Client: The target is pyrrolidone-carboxylate peptidase from Lysinibacillus sphaericus.

Target sequence: MTKILLTGFEPFLDYKLNPTMQIVENLDGEKIENYHIIGRILSVDFQQSAEQLKRHIEEIEPQIIISLGLAGGRFKITPERIAINIKDGEPDNNGYSPVDESIQEEGADAYLTNLPIRHMINRLQEEGYPAEISNTAGTYLCNNIMYEGLVYAQQHEGVRAGFIHIPASFELAIQHGKIPGWHIRDLIAAVKLCIEETVRAGNH

Starting minibinder: GVAEDLIEIIDLLKKYYKKSPRYKKLKRLRKFAKKYANNDEDLRRVLRVLAILAKFADPNDPDVKKAKKIIERVKKYLFGDDDFYLNTIEI

Computed backbone of the complex, before any changes:
């Protein structure tokens, strides 16, 4: 039984929801061909989220790791090409405020995703969903999680890992007031297409 | 300057959020803003968080009202006429 680890994040600050959490909860337990989706929600905390990811990877031993993060303000689905070995941002929930720190002191400067991101955006665009490849996941929690997933993929033959930034849902966009939104049903469908393309590439 | 204005916003919101988990976040942001007072990108990050915290605070509270006025002034200094980056949410 081949397993896909699909991760999302808890809500950020005072927002009441995070669409990545809703997507992950909806897709958890689904089967796509010979693959089984296992959904997990990560904390908005550098140390806890990295530890949670590592623990989930150890327990699941997935062939595919896809992590989702909110990019409120973007209107497109944006699979990320690259994670960089940097933590840099304001204090997280545990008070950790890295500035120009390495994620792994002896790690590579960057890792390219081995998810089929070109196939993802082509399929999304064919289905009428706005999509493009992003060349920066930032330097905060999302980049950190992408980097850690790729470290595992580098050490384990056949494992694919990467990150997808998603736009806000309508419900979040309404709460925010100034960002574009998608219906949550369309976000779930779009992410599922990305997973399908990844499964398809792995089976050929 | 800009860092002093951000610290004033933080102190107003700390008073409002005194019994909230947000108080601790604001204390850490205050230290961050002081340490990186000459770096506009770091101060933009601080403003973005403060704008969110003020947005969800009671709009009739006098400390919140004052914080929002200072936020609007600092927004012009840090983002000029283009506040797209201020309105984004990425973690």
């Amino acid at each position: 039984m081949t397993k896909i680890l699909l991760t999302g994040f808890e809500p950020f600050l005072d927002y009441k929801l995070n669409p990545t959490m809703q997507i992950v909860e909806n897709l958890d337990g689904e089967k796509i061909e010979n693959y089984h989706i296992i959904g997990r929600i990560l904390s908005v905390d550098f140390q806890q989220s990295a530890e949670q990811l590592k623990r989930h990877i150890e327990e699941i031993e997935p062939q595919i790791i896809i992590s989702l993060g909110l990019a409120g303000g973007r209107f497109k689905i944006t699979p990320e090409r690259i994670a960089i070995n940097i933590k840099d941002g304001e204090p997280d929930n545990n008070g950790y405020s890295p500035v120009d720190e390495s994620i792994q002191e002896e790690g590579a400067d960057a890792y390219l995703t081995n998810l089929p991101i070109r196939h993802m955006i082509n399929r999304l665009q064919e289905e009428g969903y706005p999509a493009e490849i992003s060349n920066t996941a930032g330097t905060y929690l999302c980049n950190n999680i992408m980097y850690e997933g790729l470290v595992y993929a580098q050490q384990h033959e056949g494992v694919r890992a990467g990150f997808i930034h998603i736009p806000a849902s309508f419900e979040l966009a309404i709460q925010h007031g100034k960002i574009p939104g998608w219906h949550i049903r369309d976000l779930i469908a779009a992410v599922k297409l990305c997973i399908e393309e990844t499964v398809r590439a792995g089976n050929h | 300057g800009v860092a002093e204005d951000l610290i004033e916003i933080i102190d107003l919101l700390k008073k409002y959020y005194k019994k909230s988990p947000r108080y601790k976040k604001l204390k850490r942001l205050r230290k961050f803003a002081k340490k990186y007072a000459n770096n506009d990108e770091d101060l933009r990050r601080v403003l973005r968080v403060l704008a969110i915290l003020a947005k969800f605070a009671d709009p009739n509270d006098p400390d919140v009202k004052k914080a929002k006025k200072i936020i609007e002034r600092v927004k012009k200094y840090l983002f000029g006429d283009d506040d797209f980056y201020l309105n984004t949410i990425e973690i």

Consultant: Every structure here is a computed model, and every effect on binding is predicted from such models rather than measured.

Client: The first trial is F56Y. Binder F56, in helix 3, rests against target D14, Y15 and Q175. How does it fare?

Consultant: It ranks far worse than the starting design, our reference. The complex has no reliable pose, so I can only infer that the site accommodates an added hydroxyl poorly.

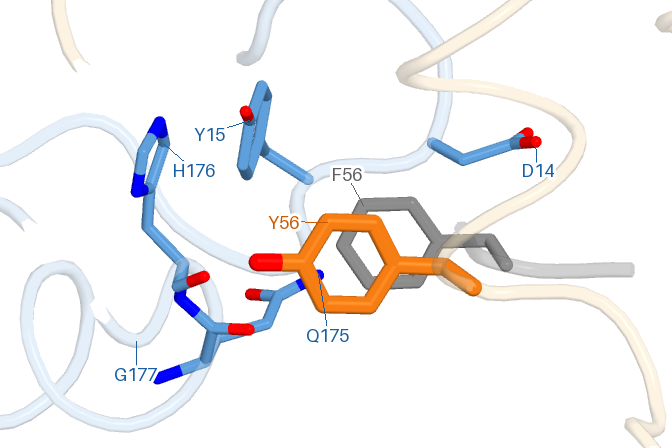
Binder change F56Y near target D14, Y15 and Q175, with the old side chain gray, the new one orange and target residues blue. These views use one predicted model apiece and draw its polar contacts as dashes; a bond that most other predictions lack is treated as absent in the text.

Client: What about F56K, replacing that same ring with lysine?

Consultant: The modelled interaction gets far weaker, again without a trustworthy pose. Both results suggest that this patch prefers a wholly nonpolar ring.

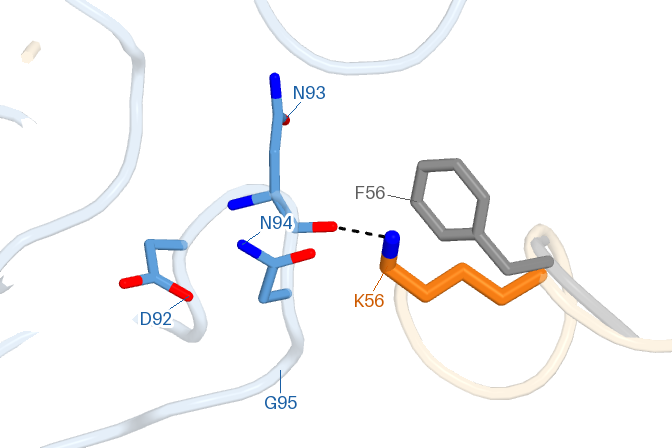
Binder change F56K near target D92, N93, N94 and G95, with the old binder overlaid on the new pose.

Client: Binder Y36, in helix 2, touches target V99. What does Y36F do?

Consultant: It scores far below the reference, and the binder cannot be placed with confidence. Only a hydroxyl is removed, and the V99 contact doesn't explain why that matters.

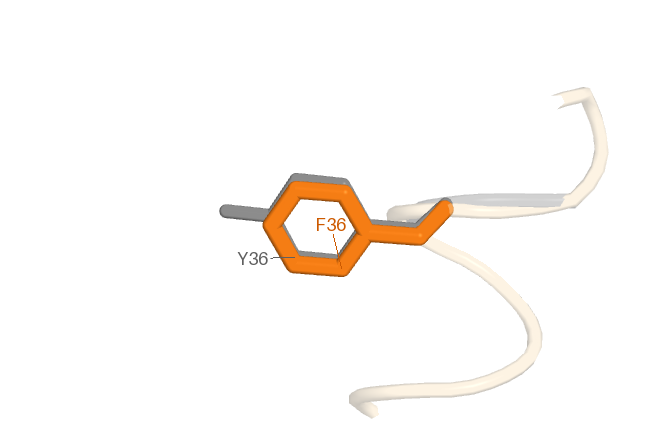
Binder change Y36F, with the old binder overlaid on the new pose.

Client: I91 ends the binder's tail, nestling among target F9, F12, V44, Y140 and L141, with backbone hydrogen bonds to L141 and C142. And I91Y?

Consultant: That is predicted to destabilize the complex. The new geometry is uncertain, but tyrosine may be too large or polar for this hydrophobic pocket.

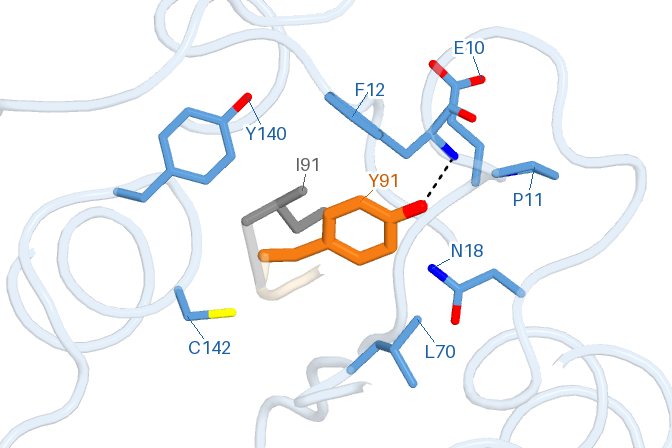
Binder change I91Y near target F12, L70, Y140 and C142.

Client: Binder F32, in helix 2, lies across target loop residues G89, E90, P91 and S97. How does F32R compare?

Consultant: It ranks worse and yields no dependable pose. A flexible, charged chain probably covers this loop less well than a flat ring.

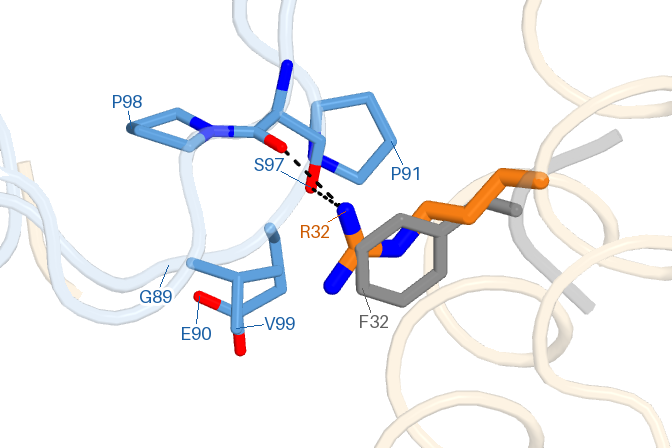
Binder change F32R near target G89, E90, P91 and S97.

Client: In the same helix, R22 touches target L13 and D14, hydrogen bonding to the L13 backbone and forming a salt bridge with D14. What happens with R22Q?

Consultant: It is predicted to diminish binding. Its contacts are uncertain, but neutral glutamine cannot form the salt bridge, a plausible cause.

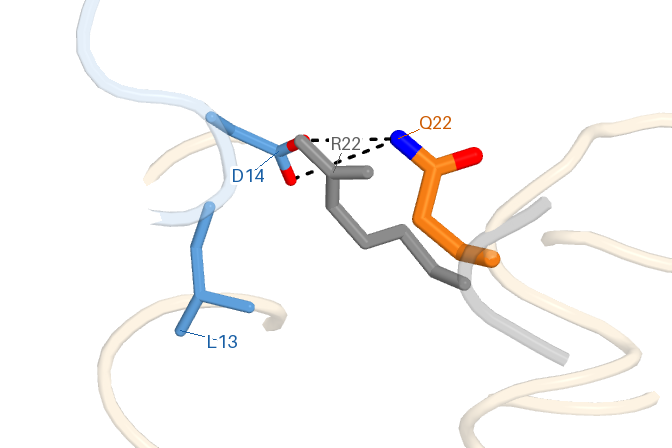
Binder change R22Q near target L13 and D14.

Client: N87, in the binder's tail, touches target H176 and K178, and its backbone hydrogen bonds to H176. What about N87D?

Consultant: It probably ranks worse. Aspartate keeps the H176 contacts and forms a salt bridge with K178, but binder K25 loses its bond to target P91, and binder I91 its packing against target L141. Those losses may outweigh the new charge pair.

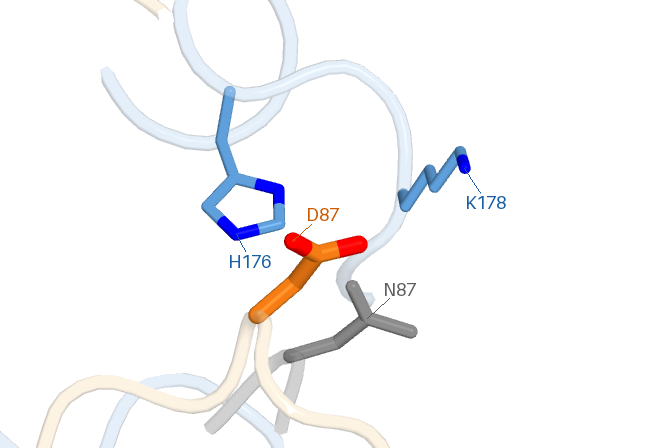
Binder change N87D near target H176 and K178.

Client: Binder D42, in helix 3, sits near target D88, which is also negative. How does D42L fare?

Consultant: The modelled interaction gets stronger, and this becomes the reference. Leucine meets target V99, while nearby contacts rearrange, bringing binder L29 against target P91. Trading charge repulsion for hydrophobic contact likely helps, though this trial cannot separate the two effects.

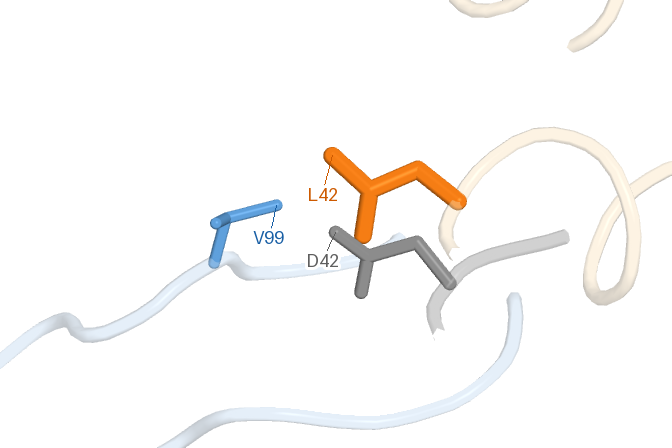
Binder change D42L near target V99.

Client: With L42 in place, binder F32 rests on target S97 and V99. What does F32Q do?

Consultant: It scores below the reference. Glutamine hydrogen bonds to the target G95 backbone, but binder Y36 leaves V99, and binder R45 loses bonds to target S97 and P98. As with arginine, a polar chain seems a poor substitute for the ring's packing.

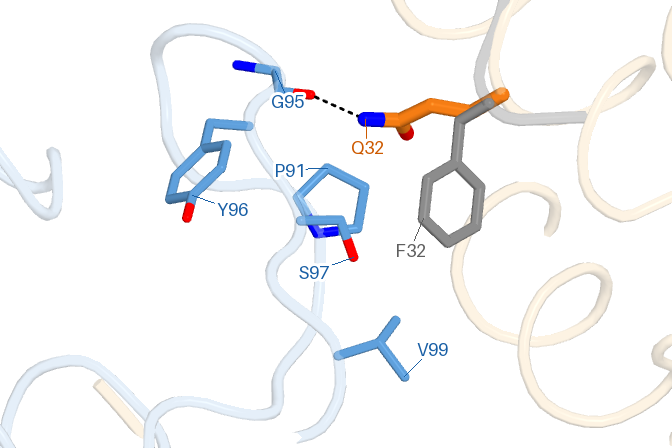
Binder change F32Q near target G95, S97 and V99.

Client: Binder L53, in helix 3, only grazes target D14. And L53H?

Consultant: It ranks about the same, so leucine stays. Histidine lies against D14 and hydrogen bonds to it, while binder K55 loses its bond to the target Q175 backbone. The gains and losses may cancel.

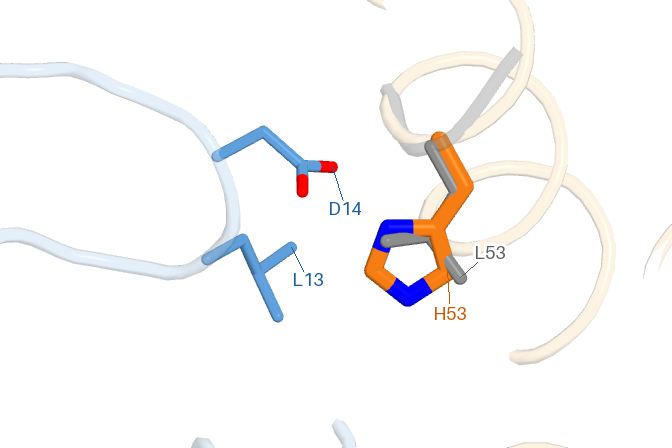
Binder change L53H near target L13 and D14.

Client: Its neighbor I52 contacts target L13 and Y15. How does I52L compare?

Consultant: Predicted binding is essentially unchanged, and the reference stands. Leucine keeps L13 but loses Y15, and contacts elsewhere come and go. Either hydrophobic shape appears acceptable.

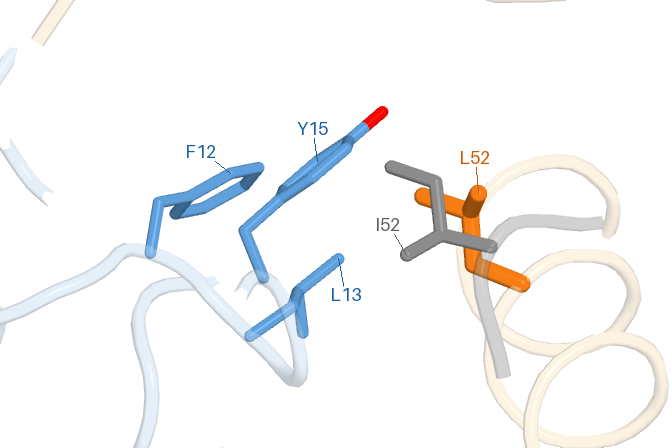
Binder change I52L near target F12, L13 and Y15.

Client: Binder K25, in helix 2, now touches target L13, N93 and N94, hydrogen bonding to the N93 backbone. What happens with K25A?

Consultant: It is predicted to boost binding greatly and joins D42L in the reference. Alanine touches only N94, while binder R22 regains its packing and hydrogen bond with target L13. A small residue may let the helix settle against the target's loops, outweighing a lost backbone bond between binder I91 and target L141.

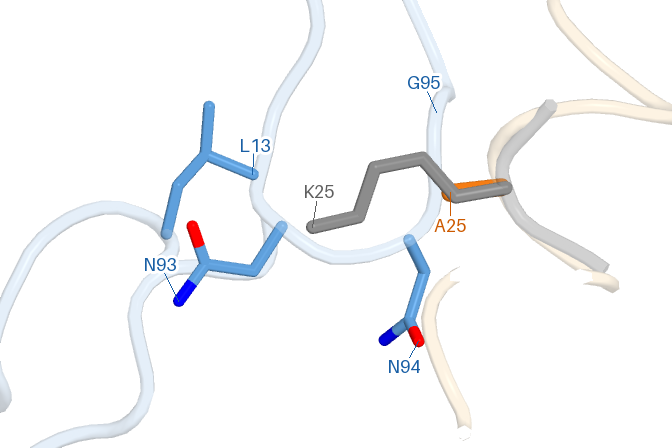
Binder change K25A near target L13, N93 and N94.

Client: One turn along, binder R28 touches target N94 and G95 and hydrogen bonds to the N94 backbone. What about R28H?

Consultant: It scores about level with the reference and isn't kept. Histidine preserves that bond and the G95 contact, suggesting that arginine's length and charge are dispensable.

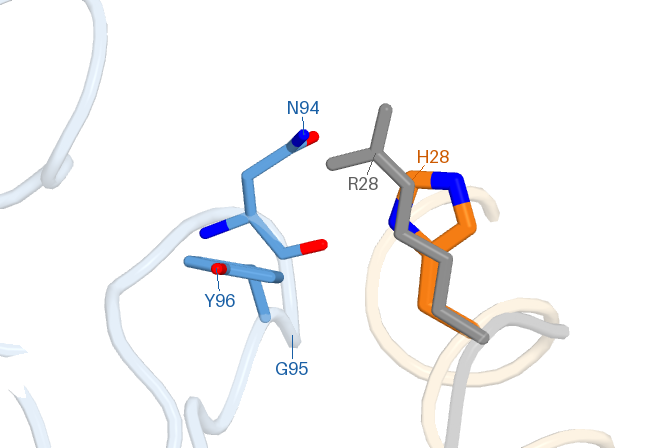
Binder change R28H near target N94, G95 and Y96.

Client: I89, in the binder's tail, sits among target F12, Y15, L70 and H176, with a backbone bond to G72. What does I89L do?

Consultant: It ranks slightly better and is carried forward. Leucine retains those contacts and also reaches target L172. Branching farther from the backbone probably fills this pocket a little more fully.

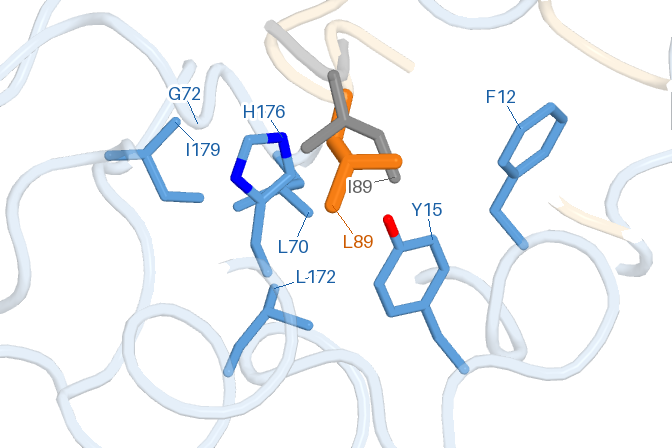
Binder change I89L near target F12, Y15, L70, L172 and H176.

Client: Binder A25 touches just target N94. How does A25H fare?

Consultant: The modelled interaction gets far weaker, so alanine stays. Histidine contacts target N93, N94 and G95 and bonds to the D92 and G95 backbones, yet binder I91 loses its packing with target L141 and its bond to C142. Bulk here may shift the whole binder, which fits alanine also outranking lysine.

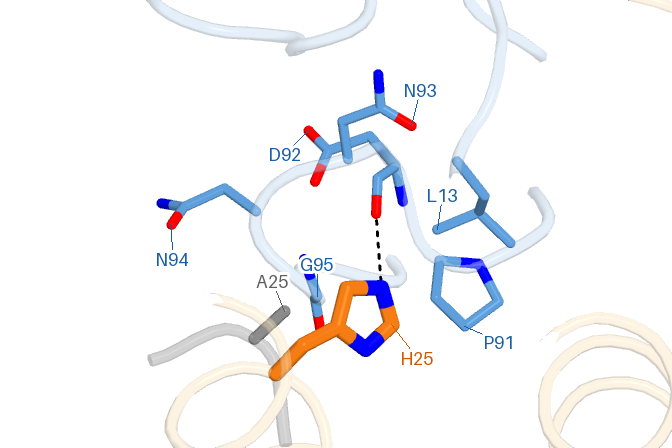
Binder change A25H near target D92, N93, N94 and G95.

Client: And R28N, replacing the binder arginine that lies against target N94 and G95?

Consultant: The ranking hardly moves, and arginine stays. Like histidine, asparagine keeps the N94 backbone bond and the G95 contact, which may be all this position needs.

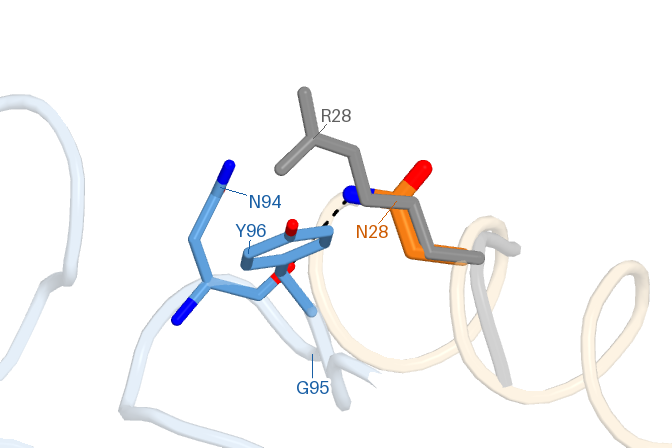
Binder change R28N near target N94, G95 and Y96.

Client: Which design ranks best overall?

Consultant: The one carrying D42L, K25A and I89L, which scores far above the start: GVAEDLIEIIDLLKKYYKKSPRYKALKRLRKFAKKYANNDELLRRVLRVLAILAKFADPNDPDVKKAKKIIERVKKYLFGDDDFYLNTLEI

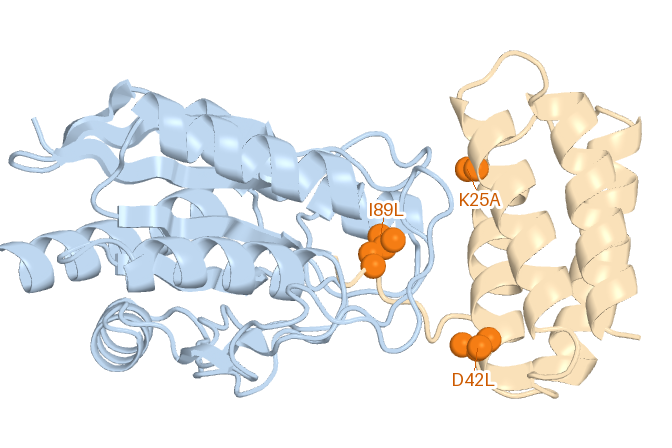
The final complex, with the target pale blue, the binder pale orange and the side chains changed by K25A, D42L and I89L as orange spheres.

Client: What does this target want from a binder?

Consultant: The predictions favor a tail with aliphatic side chains, binder L89 and I91, in the hydrophobic site around target F12, and backbone bonds to target L70, G72 and C142. On the binder's helices, they favor F56 against target Y15 and Q175, a positive R22 beside target D14, and F32, Y36 and L42 around target V99. Binder position 25 does best small, while 28, 52 and 53 tolerate the changes tried.

They argue against bulk at binder position 25, a negative charge at 42 and probably 87, polar replacements at 32 and 56, phenylalanine at 36 and tyrosine at 91. Extra hydrogen bonds bring no predicted gain here when they come at the cost of existing packing.